Fitting a nanobody to the metallopeptidase ImmA

How does a protein grip a surface where greasy side chains lie next to lysines? Covering the former releases water, while covering the latter takes water away from a charge. That was the problem posed by this site on the metallopeptidase ImmA, from Bacillota. Every structure and every effect on binding here came from computation, not experiment.

The target sequence: MVKLSILTISDIVDSIKKSYDVRNLKELCRDLSIILMYSGMGKTENACKGFFLTHSKIKTITINTDLPELIQNIVLAHELGHAILHKNATSHLFHEFQLFDEVSTLEYEANIFAAEMLLDDDVVLEYLNENYSFFQVASKLNVPVELLDFKFKILKQKGYKLISPINTKNTFLKRDLGGDYYE

The starting nanobody: EVQLVESGGGLVQPGGSLRLSCAASGRTDSIETMAWFRQAPGQEREFVAGIRLDINLTLYADSVRGRFTNSRDNSKNTLYLQMNSLRAEDTAVYYCAASRDGVVDEYKRTSFYDYWGQGTLVTVSS

Computed backbone of the complex, before any changes:
Amino acid sequence: MVKLSILTISDIVDSIKKSYDVRNLKELCRDLSIILMYSGMGKTENACKGFFLTHSKIKTITINTDLPELIQNIVLAHELGHAILHKNATSHLFHEFQLFDEVSTLEYEANIFAAEMLLDDDVVLEYLNENYSFFQVASKLNVPVELLDFKFKILKQKGYKLISPINTKNTFLKRDLGGDYYE
Amino acid sequence: EVQLVESGGGLVQPGGSLRLSCAASGRTDSIETMAWFRQAPGQEREFVAGIRLDINLTLYADSVRGRFTNSRDNSKNTLYLQMNSLRAEDTAVYYCAASRDGVVDEYKRTSFYDYWGQGTLVTVSS
């Protein structure tokens, strides 16, 4: 499986933003013929946050309604990343080949996609130019620090000299598989 | 095999409109991406618009965004290009192309496409 660079993902998102109104991701799903479903899936740390699935050529994203609405929108952007970047990704495909490296890579790419979809370079950079800290910027943008961490990765790749105080797991928007069951 | 046949080209005045059609036939169920390219005399083929068929994701070259609209009729296996506000620089042979692959970052590359039509000439002139 070929890894997509951050800049490649950024270019794809830019092309989408030029062709579609991405301010309402529910409308984007409609435009892309993706069925958007909402279902309560629990509030625990290991509860499923959302998923993208293809069944009989029907594309579906399901979002956990037990999450705060802000988080639901971020999960939607993340699952759209799978739909657009990972056209043939299914759970059974990865059981046979590369269990954790490939899953972690796909989750990283979807997080980069989500951060680029939801956070504008200029808005983030304006706050930084006003000397707000990383955490203050996340608060001002009303986003989890984890999403801003992925946005910082994008900005660094574009040449900005930025330092993030955290290192977010690639799987932060996916259900935790549970403790250290085989690590 | 897949065959692609373009139609709808012709002579039009600047500011006018044309609608191109690309009819796909054969084993079309393997096609994941379709696109329009164009080639003006002395120039290389350039990407105009593409669509990833499974989610109808449509992307445009900057030079045509807002003026051209890509669409399709699933029941007829036909891709359309509605061209509005035509300019002299839009004069070219327009080609329909199709790929068995849906890799979004390759859609502007001619080598990504497995099948090509014969082209239809569009001339924008006073």

Numbering ran sequentially along each chain, not by an antibody scheme. In the starting model, the binder's CDR2 loop lay across target Tyr20, Leu32, Ile34, Lys59 and Ile84. CDR1 reached target Lys87, while CDR3 and the framework met the target helix running through Thr8 and Ser19. Each mutant was made from the best binder so far, the incumbent, and compared with it.

Arg52 to Lys and Leu59 to Phe, both in CDR2: predicted binding deteriorated versus the incumbent. Arg52 had hydrogen-bonded to the backbone of target Ala83 and Ile84, whereas the lysine sat near target Lys59, a possible repulsion. Phe59 touched target Ser15 but not Ile16, and binder Glu32 lost its salt bridge to target Lys87.

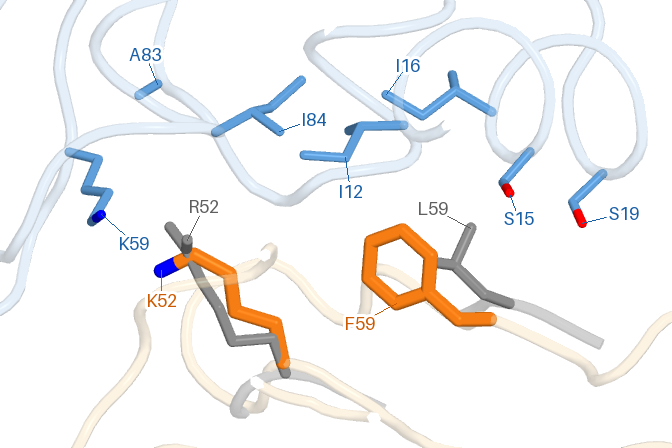
Arg52 to Lys and Leu59 to Phe near target Ser15, Ile16, Lys59 and Ile84, with old side chains gray, new ones orange and target residues blue. In every panel, a dashed line is a polar contact in that particular model; a bond that most other predictions lack is treated as absent in the text.

The predicted affinity of the mutant with Leu57 to Gln in CDR2 and Tyr107 to His in CDR3 came out behind the incumbent's. Leu57 had rested against target Tyr20 and Leu32, while Tyr107 only grazed target Ser15. No reliable pose emerged, though a polar amide plausibly suited that greasy patch poorly.

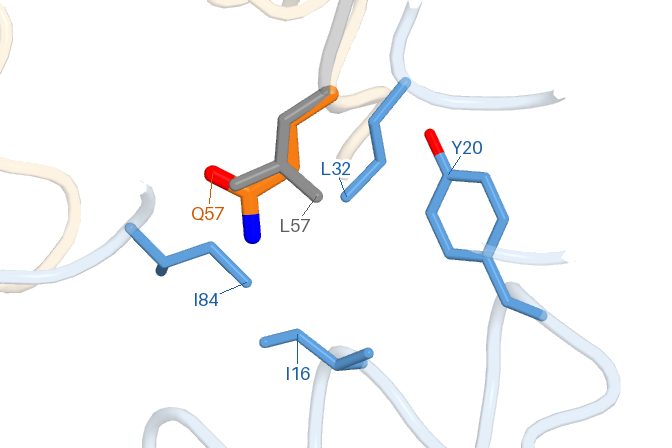
Leu57 to Gln, laid onto the earlier pose, near target Tyr20 and Leu32.

The CDR2 mutant with Asn56 to Tyr and Thr58 to Tyr was predicted to bind worse. Both positions kept their backbone hydrogen bonds to target Tyr20. Position 56 exchanged a hydrogen bond to target Ser33 for packing against target Leu32 and Ser33, perhaps a poor trade.

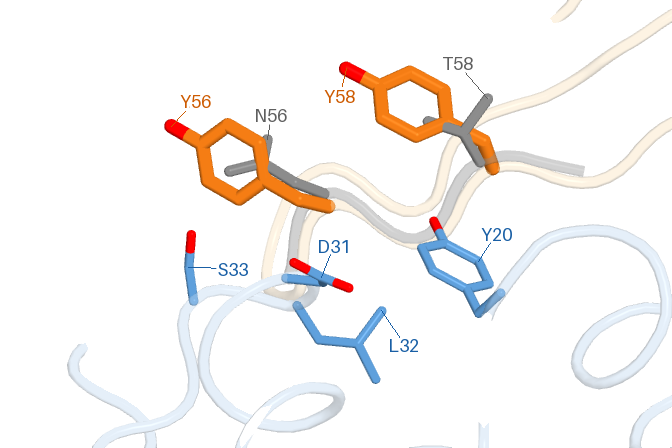
Asn56 to Tyr and Thr58 to Tyr near target Tyr20, Leu32 and Ser33.

With Arg52 to Gln in CDR2 and Asp101 to Tyr in CDR3, the modelled binder held the target far less firmly. Arg52 had engaged target Ala83 and Ile84, and Asp101 had no lasting partner. The mutant could not be placed with confidence, so the cause stayed open.

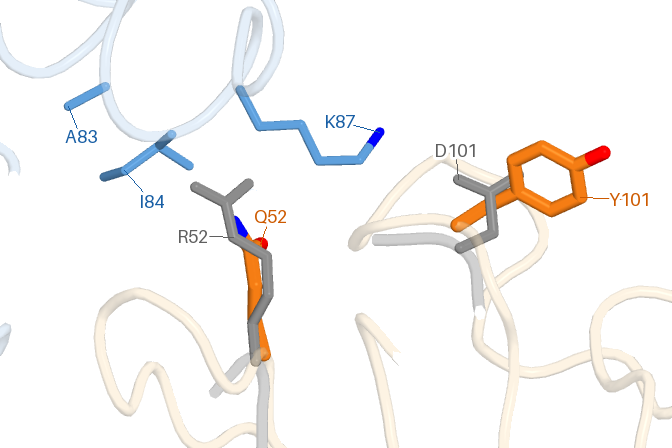
Arg52 to Gln and Asp101 to Tyr near target Ala83, Ile84 and Lys87.

Glu32 to Asp in CDR1 and Asp105 to Pro in CDR3: predicted binding improved. The shorter acid kept the salt bridge to target Lys87, and position 105 moved from target Thr8 onto Leu4 and Ile12. Proline's nonpolar ring probably suited those neighbours, although neither mutation was tested alone. Both were carried forward.

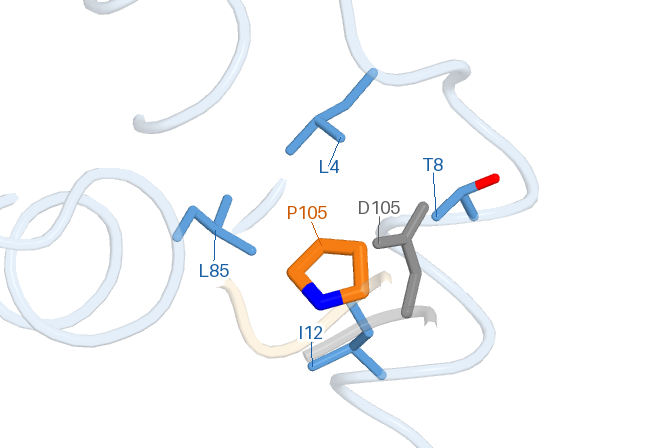
Asp105 to Pro near target Leu4, Thr8 and Ile12.

The computed affinity of the mutant with Leu59 to Val in CDR2 and Gly102 to Ala in CDR3 came out far behind the new incumbent's. Leucine had covered target Ser15 and Ile16, but valine, perhaps too short, only brushed Ser15. Binder Ile55 also left target Ile34. Position 102 still just skimmed target Lys87.

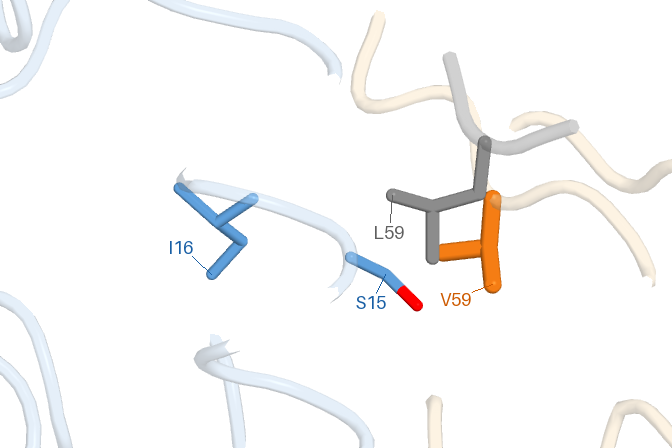
Leu59 to Val near target Ser15 and Ile16.

The CDR2 mutant with Asp54 to Tyr and Ile55 to Lys was predicted to bind far worse. Asp54 had formed a salt bridge with target Lys59, and Ile55 had nestled among target Leu32, Ile34 and Lys59. The new pose was uncertain, but removing an acid and adding a positive charge beside that lysine was probably costly.

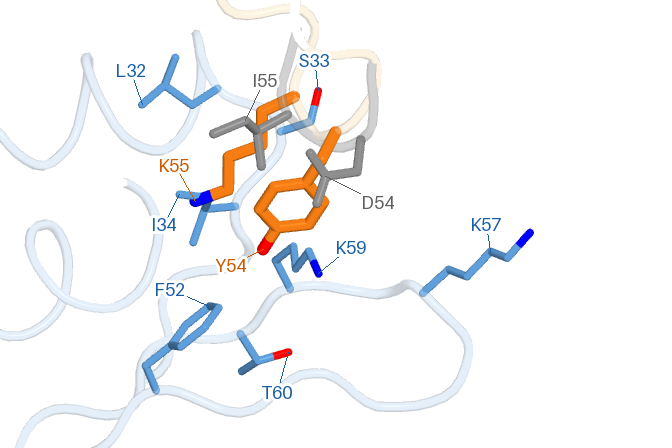
Asp54 to Tyr and Ile55 to Lys, laid onto the earlier pose, near target Leu32, Ile34 and Lys59.

With Leu57 to Asn and Leu59 to Phe, the modelled binder held the target far less firmly. These CDR2 leucines had together covered target Ser15, Ile16, Tyr20 and Leu32. As with glutamine at 57, no dependable pose formed, suggesting a need for a nonpolar residue there, although Phe59 may have shared the blame.

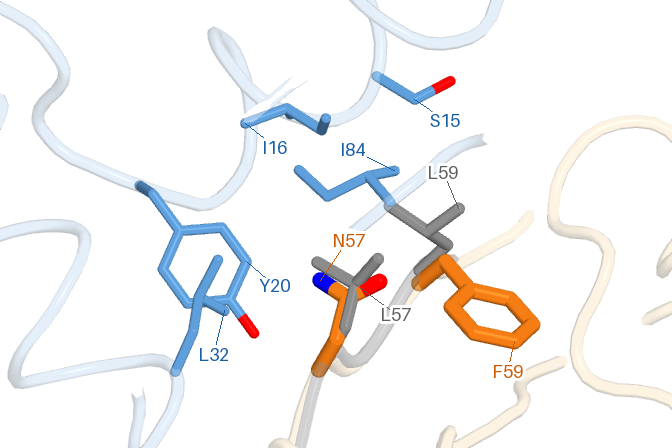
Leu57 to Asn and Leu59 to Phe, laid onto the earlier pose, near target Ser15, Ile16, Tyr20 and Leu32.

Thr33 to Ala in CDR1 and Thr58 to His in CDR2: predicted binding improved, and this mutant became the incumbent. Position 33 had no stable contact before or after, position 58 kept its backbone hydrogen bond to target Tyr20, and binder Leu59 slipped off target Ile16. These contacts did not explain the gain.

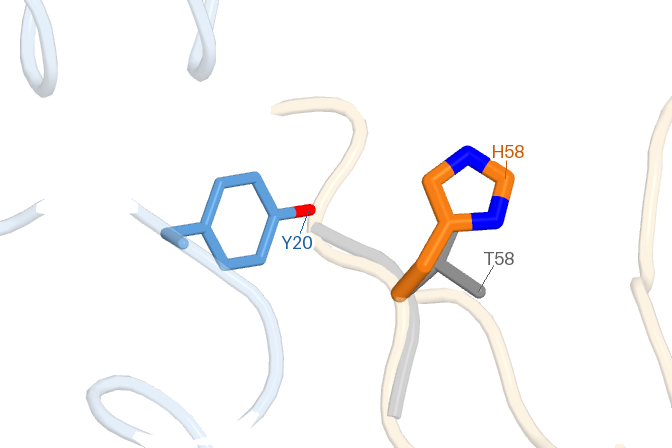
Thr58 to His beside target Tyr20.

The predicted affinity of the mutant with Leu57 to Phe in CDR2 and Val103 to Leu in CDR3 came out behind. The ring kept target Tyr20 and Leu32 and reached Ile16 and Ile84 too, and binder Asn56 gained hydrogen bonds. However, position 103 left target Lys87, binder Ile55 left target Leu32, and binder Pro105 left target Leu85. The added bulk may have unsettled the surrounding fit.

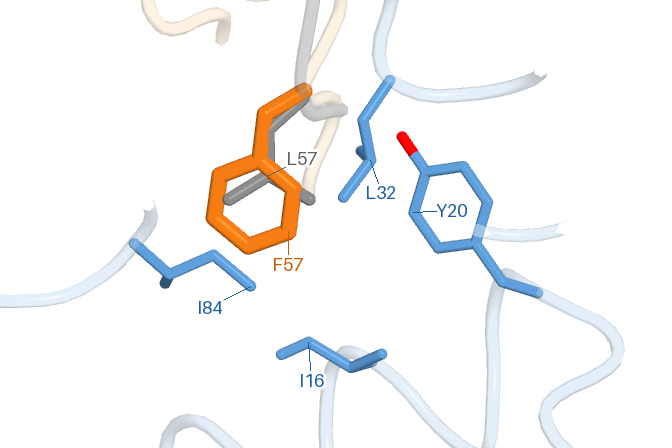
Leu57 to Phe among target Ile16, Tyr20, Leu32 and Ile84.

The mutant with Asp54 to Arg in CDR2 and Pro105 to Ser in CDR3 was predicted to bind far worse. It docked differently. Position 54 abandoned target Lys59 for hydrogen bonds to target Tyr20 and Ser33, and position 105 gave up target Leu4 and Ile12, touching target Met1 and hydrogen-bonding to Val2 and Leu85. Charge reversal beside the lysine may have driven the shift.

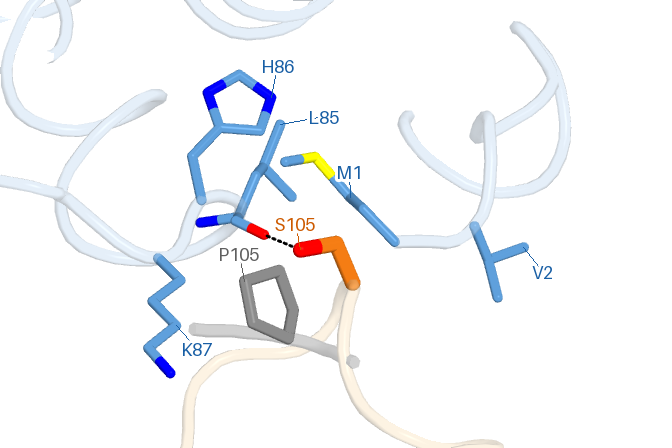
Pro105 to Ser, with the old binder laid onto the new pose, near target Met1, Val2 and Leu85.

With Arg52 to Phe in CDR2 and Arg100 to Leu in CDR3, the modelled binder held the target more firmly, and both mutations were kept. Neither new side chain made a lasting contact, and Arg52's hydrogen bonds were gone. Binder Asn56 gained a hydrogen bond to the backbone of target Asp31, binder Val104 reached target Ile84, and binder Ile55 left target Leu32. The benefit was perhaps indirect, through resettled loops or less positive charge near the target's lysines.

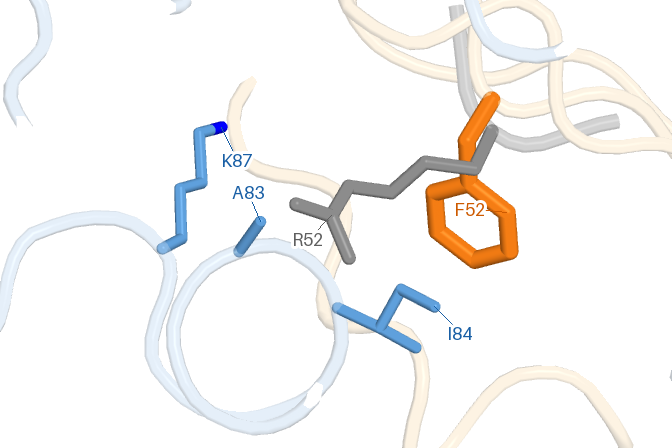
Arg52 to Phe near target Ala83, Ile84 and Lys87.

Gly102 to Asn and Glu106 to His, both in CDR3: predicted binding held about steady, and the incumbent stayed. Asn102 leaned on target Lys87, which glycine had only skimmed, and His106 brushed target Leu4. Binder Tyr107 replaced Pro105 against target Ile12, while binder Asp62 approached the like charge of target Asp14. Gains and losses may have cancelled.

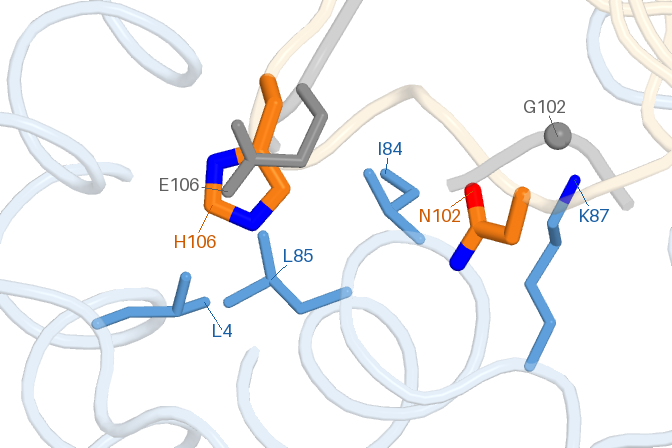
Gly102 to Asn and Glu106 to His near target Leu4 and Lys87.

The computed affinity of the CDR2 mutant with Asp54 to Gln and Ile55 to Phe came out far behind. The salt bridge to target Lys59 became a hydrogen bond, and binder Asp32 lost its bridge to target Lys87. Phe55 kept the isoleucine's partners and added target Ala83, apparently too little to repay the lost charge pairing.

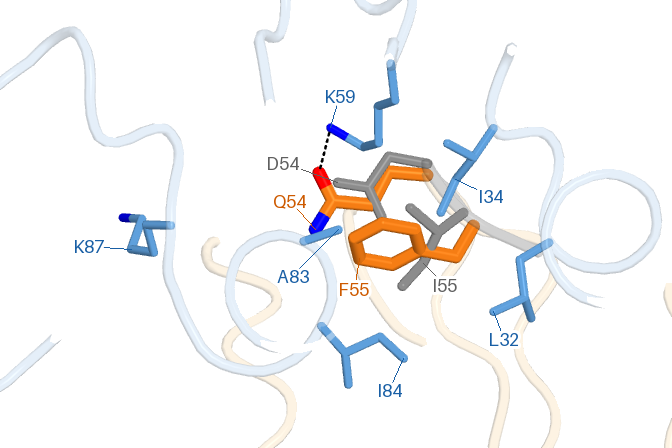
Asp54 to Gln and Ile55 to Phe near target Ile34, Lys59, Ala83 and Ile84.

The CDR2 mutant with Ile55 to Glu and His58 to Ile was predicted to bind far worse. Glu55 formed salt bridges with target Lys59 and Lys87 but gave up target Ile34 and Ile84, and binder Asp54 lost its own bridge. Position 58 kept its backbone bond. New ion pairs seemed a poor substitute for nonpolar packing.

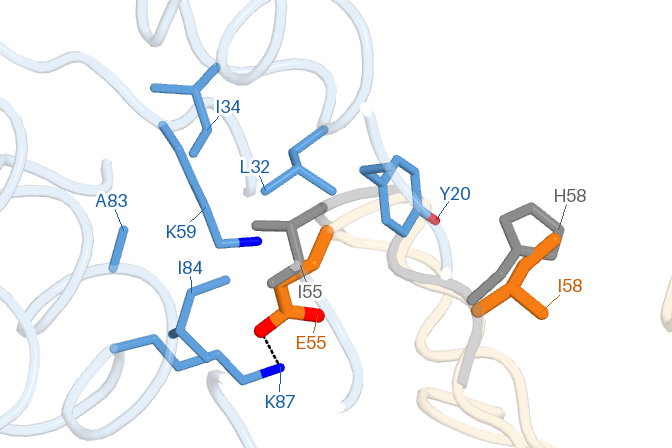
Ile55 to Glu and His58 to Ile near target Tyr20, Ile34, Lys59 and Lys87.

With Asp32 to Glu in CDR1 and Lys108 to Asp in CDR3, the modelled binder held the target far less firmly. The longer acid switched from target Lys87 to Lys57, and CDR2 lost contacts with target Asp31, Lys59 and Ile84. Glutamate had reached Lys87 in the starting design, so length alone seemed an incomplete explanation, and position 108 may have mattered despite lacking a steady partner.

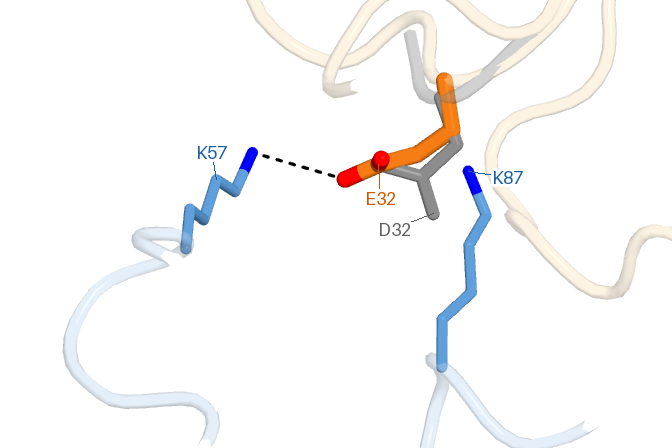
Asp32 to Glu near target Lys57 and Lys87.

Asn56 to Ser in CDR2 and Gly102 to Tyr in CDR3: predicted binding deteriorated. Asn56 had hydrogen-bonded to target Tyr20 and Asp31 and rested on Leu32, whereas serine hardly reached the surface. Tyr102 lay against target Lys87, and binder Val104 moved from target Ile84 to Val2 and Leu4, apparently without compensating.

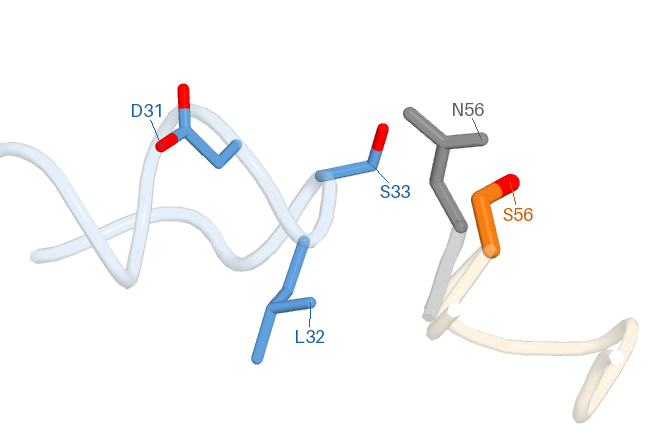
Asn56 to Ser near target Asp31, Leu32 and Ser33.

The predicted affinity of the mutant with Asn56 to Ser and Pro105 to Gly came out behind the incumbent's. Ser56 kept only the backbone bond to target Tyr20, and glycine merely grazed target Leu4 and Ile12, where proline had packed. Binder Asp32 also lost its salt bridge. Both smaller residues plausibly loosened the fit.

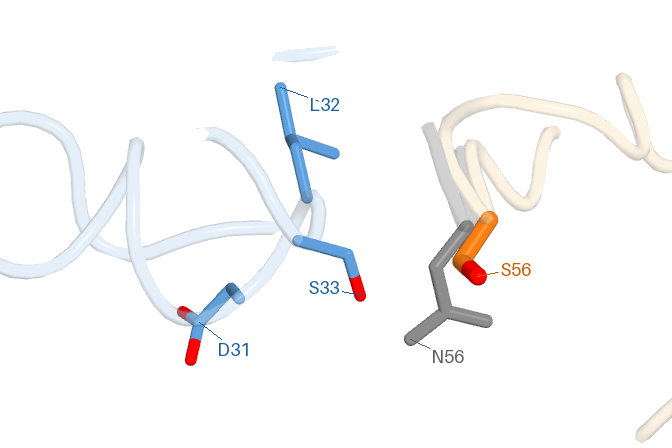
Asn56 to Ser beside target Asp31, Leu32 and Ser33.

The best design overall carried Glu32 to Asp, Thr33 to Ala, Arg52 to Phe, Thr58 to His, Arg100 to Leu and Asp105 to Pro. It was predicted to bind far better than the starting nanobody, with a confidently modelled interface.

Its sequence: EVQLVESGGGLVQPGGSLRLSCAASGRTDSIDAMAWFRQAPGQEREFVAGIFLDINLHLYADSVRGRFTNSRDNSKNTLYLQMNSLRAEDTAVYYCAASLDGVVPEYKRTSFYDYWGQGTLVTVSS

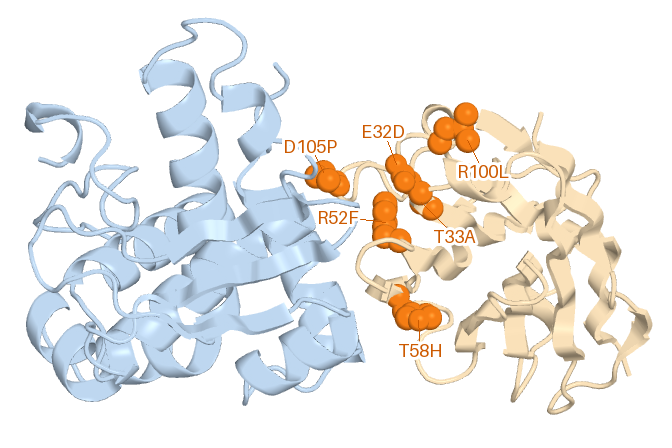
The whole final complex, target pale blue and binder pale orange, with side chains that differ from the start as orange spheres.

So what did this target want? Mutations came in pairs, so preferences at single positions remained inferences. The predictions favored acids at binder positions 32 and 54, both aspartates in the best design, facing target Lys87 and Lys59. They favored aliphatic side chains at 55 and 57, against target Ile34, Ile84, Tyr20 and Leu32, with a hydrogen-bonding asparagine at 56, while position 58 worked through its backbone. Nonpolar Val104 and Pro105 in CDR3 covered target Leu4, Ile12 and Ile84. Framework Asp62 and Arg65 met target Lys18 and Ser19 but were never varied.

The predictions also favored hydrophobic residues over the arginines at binder positions 52 and 100, taken together. They went against mutants that removed the acid at 54, put a charge at 55, made 57 polar or aromatic, or replaced Asn56 or Leu59, even when new contacts appeared in exchange.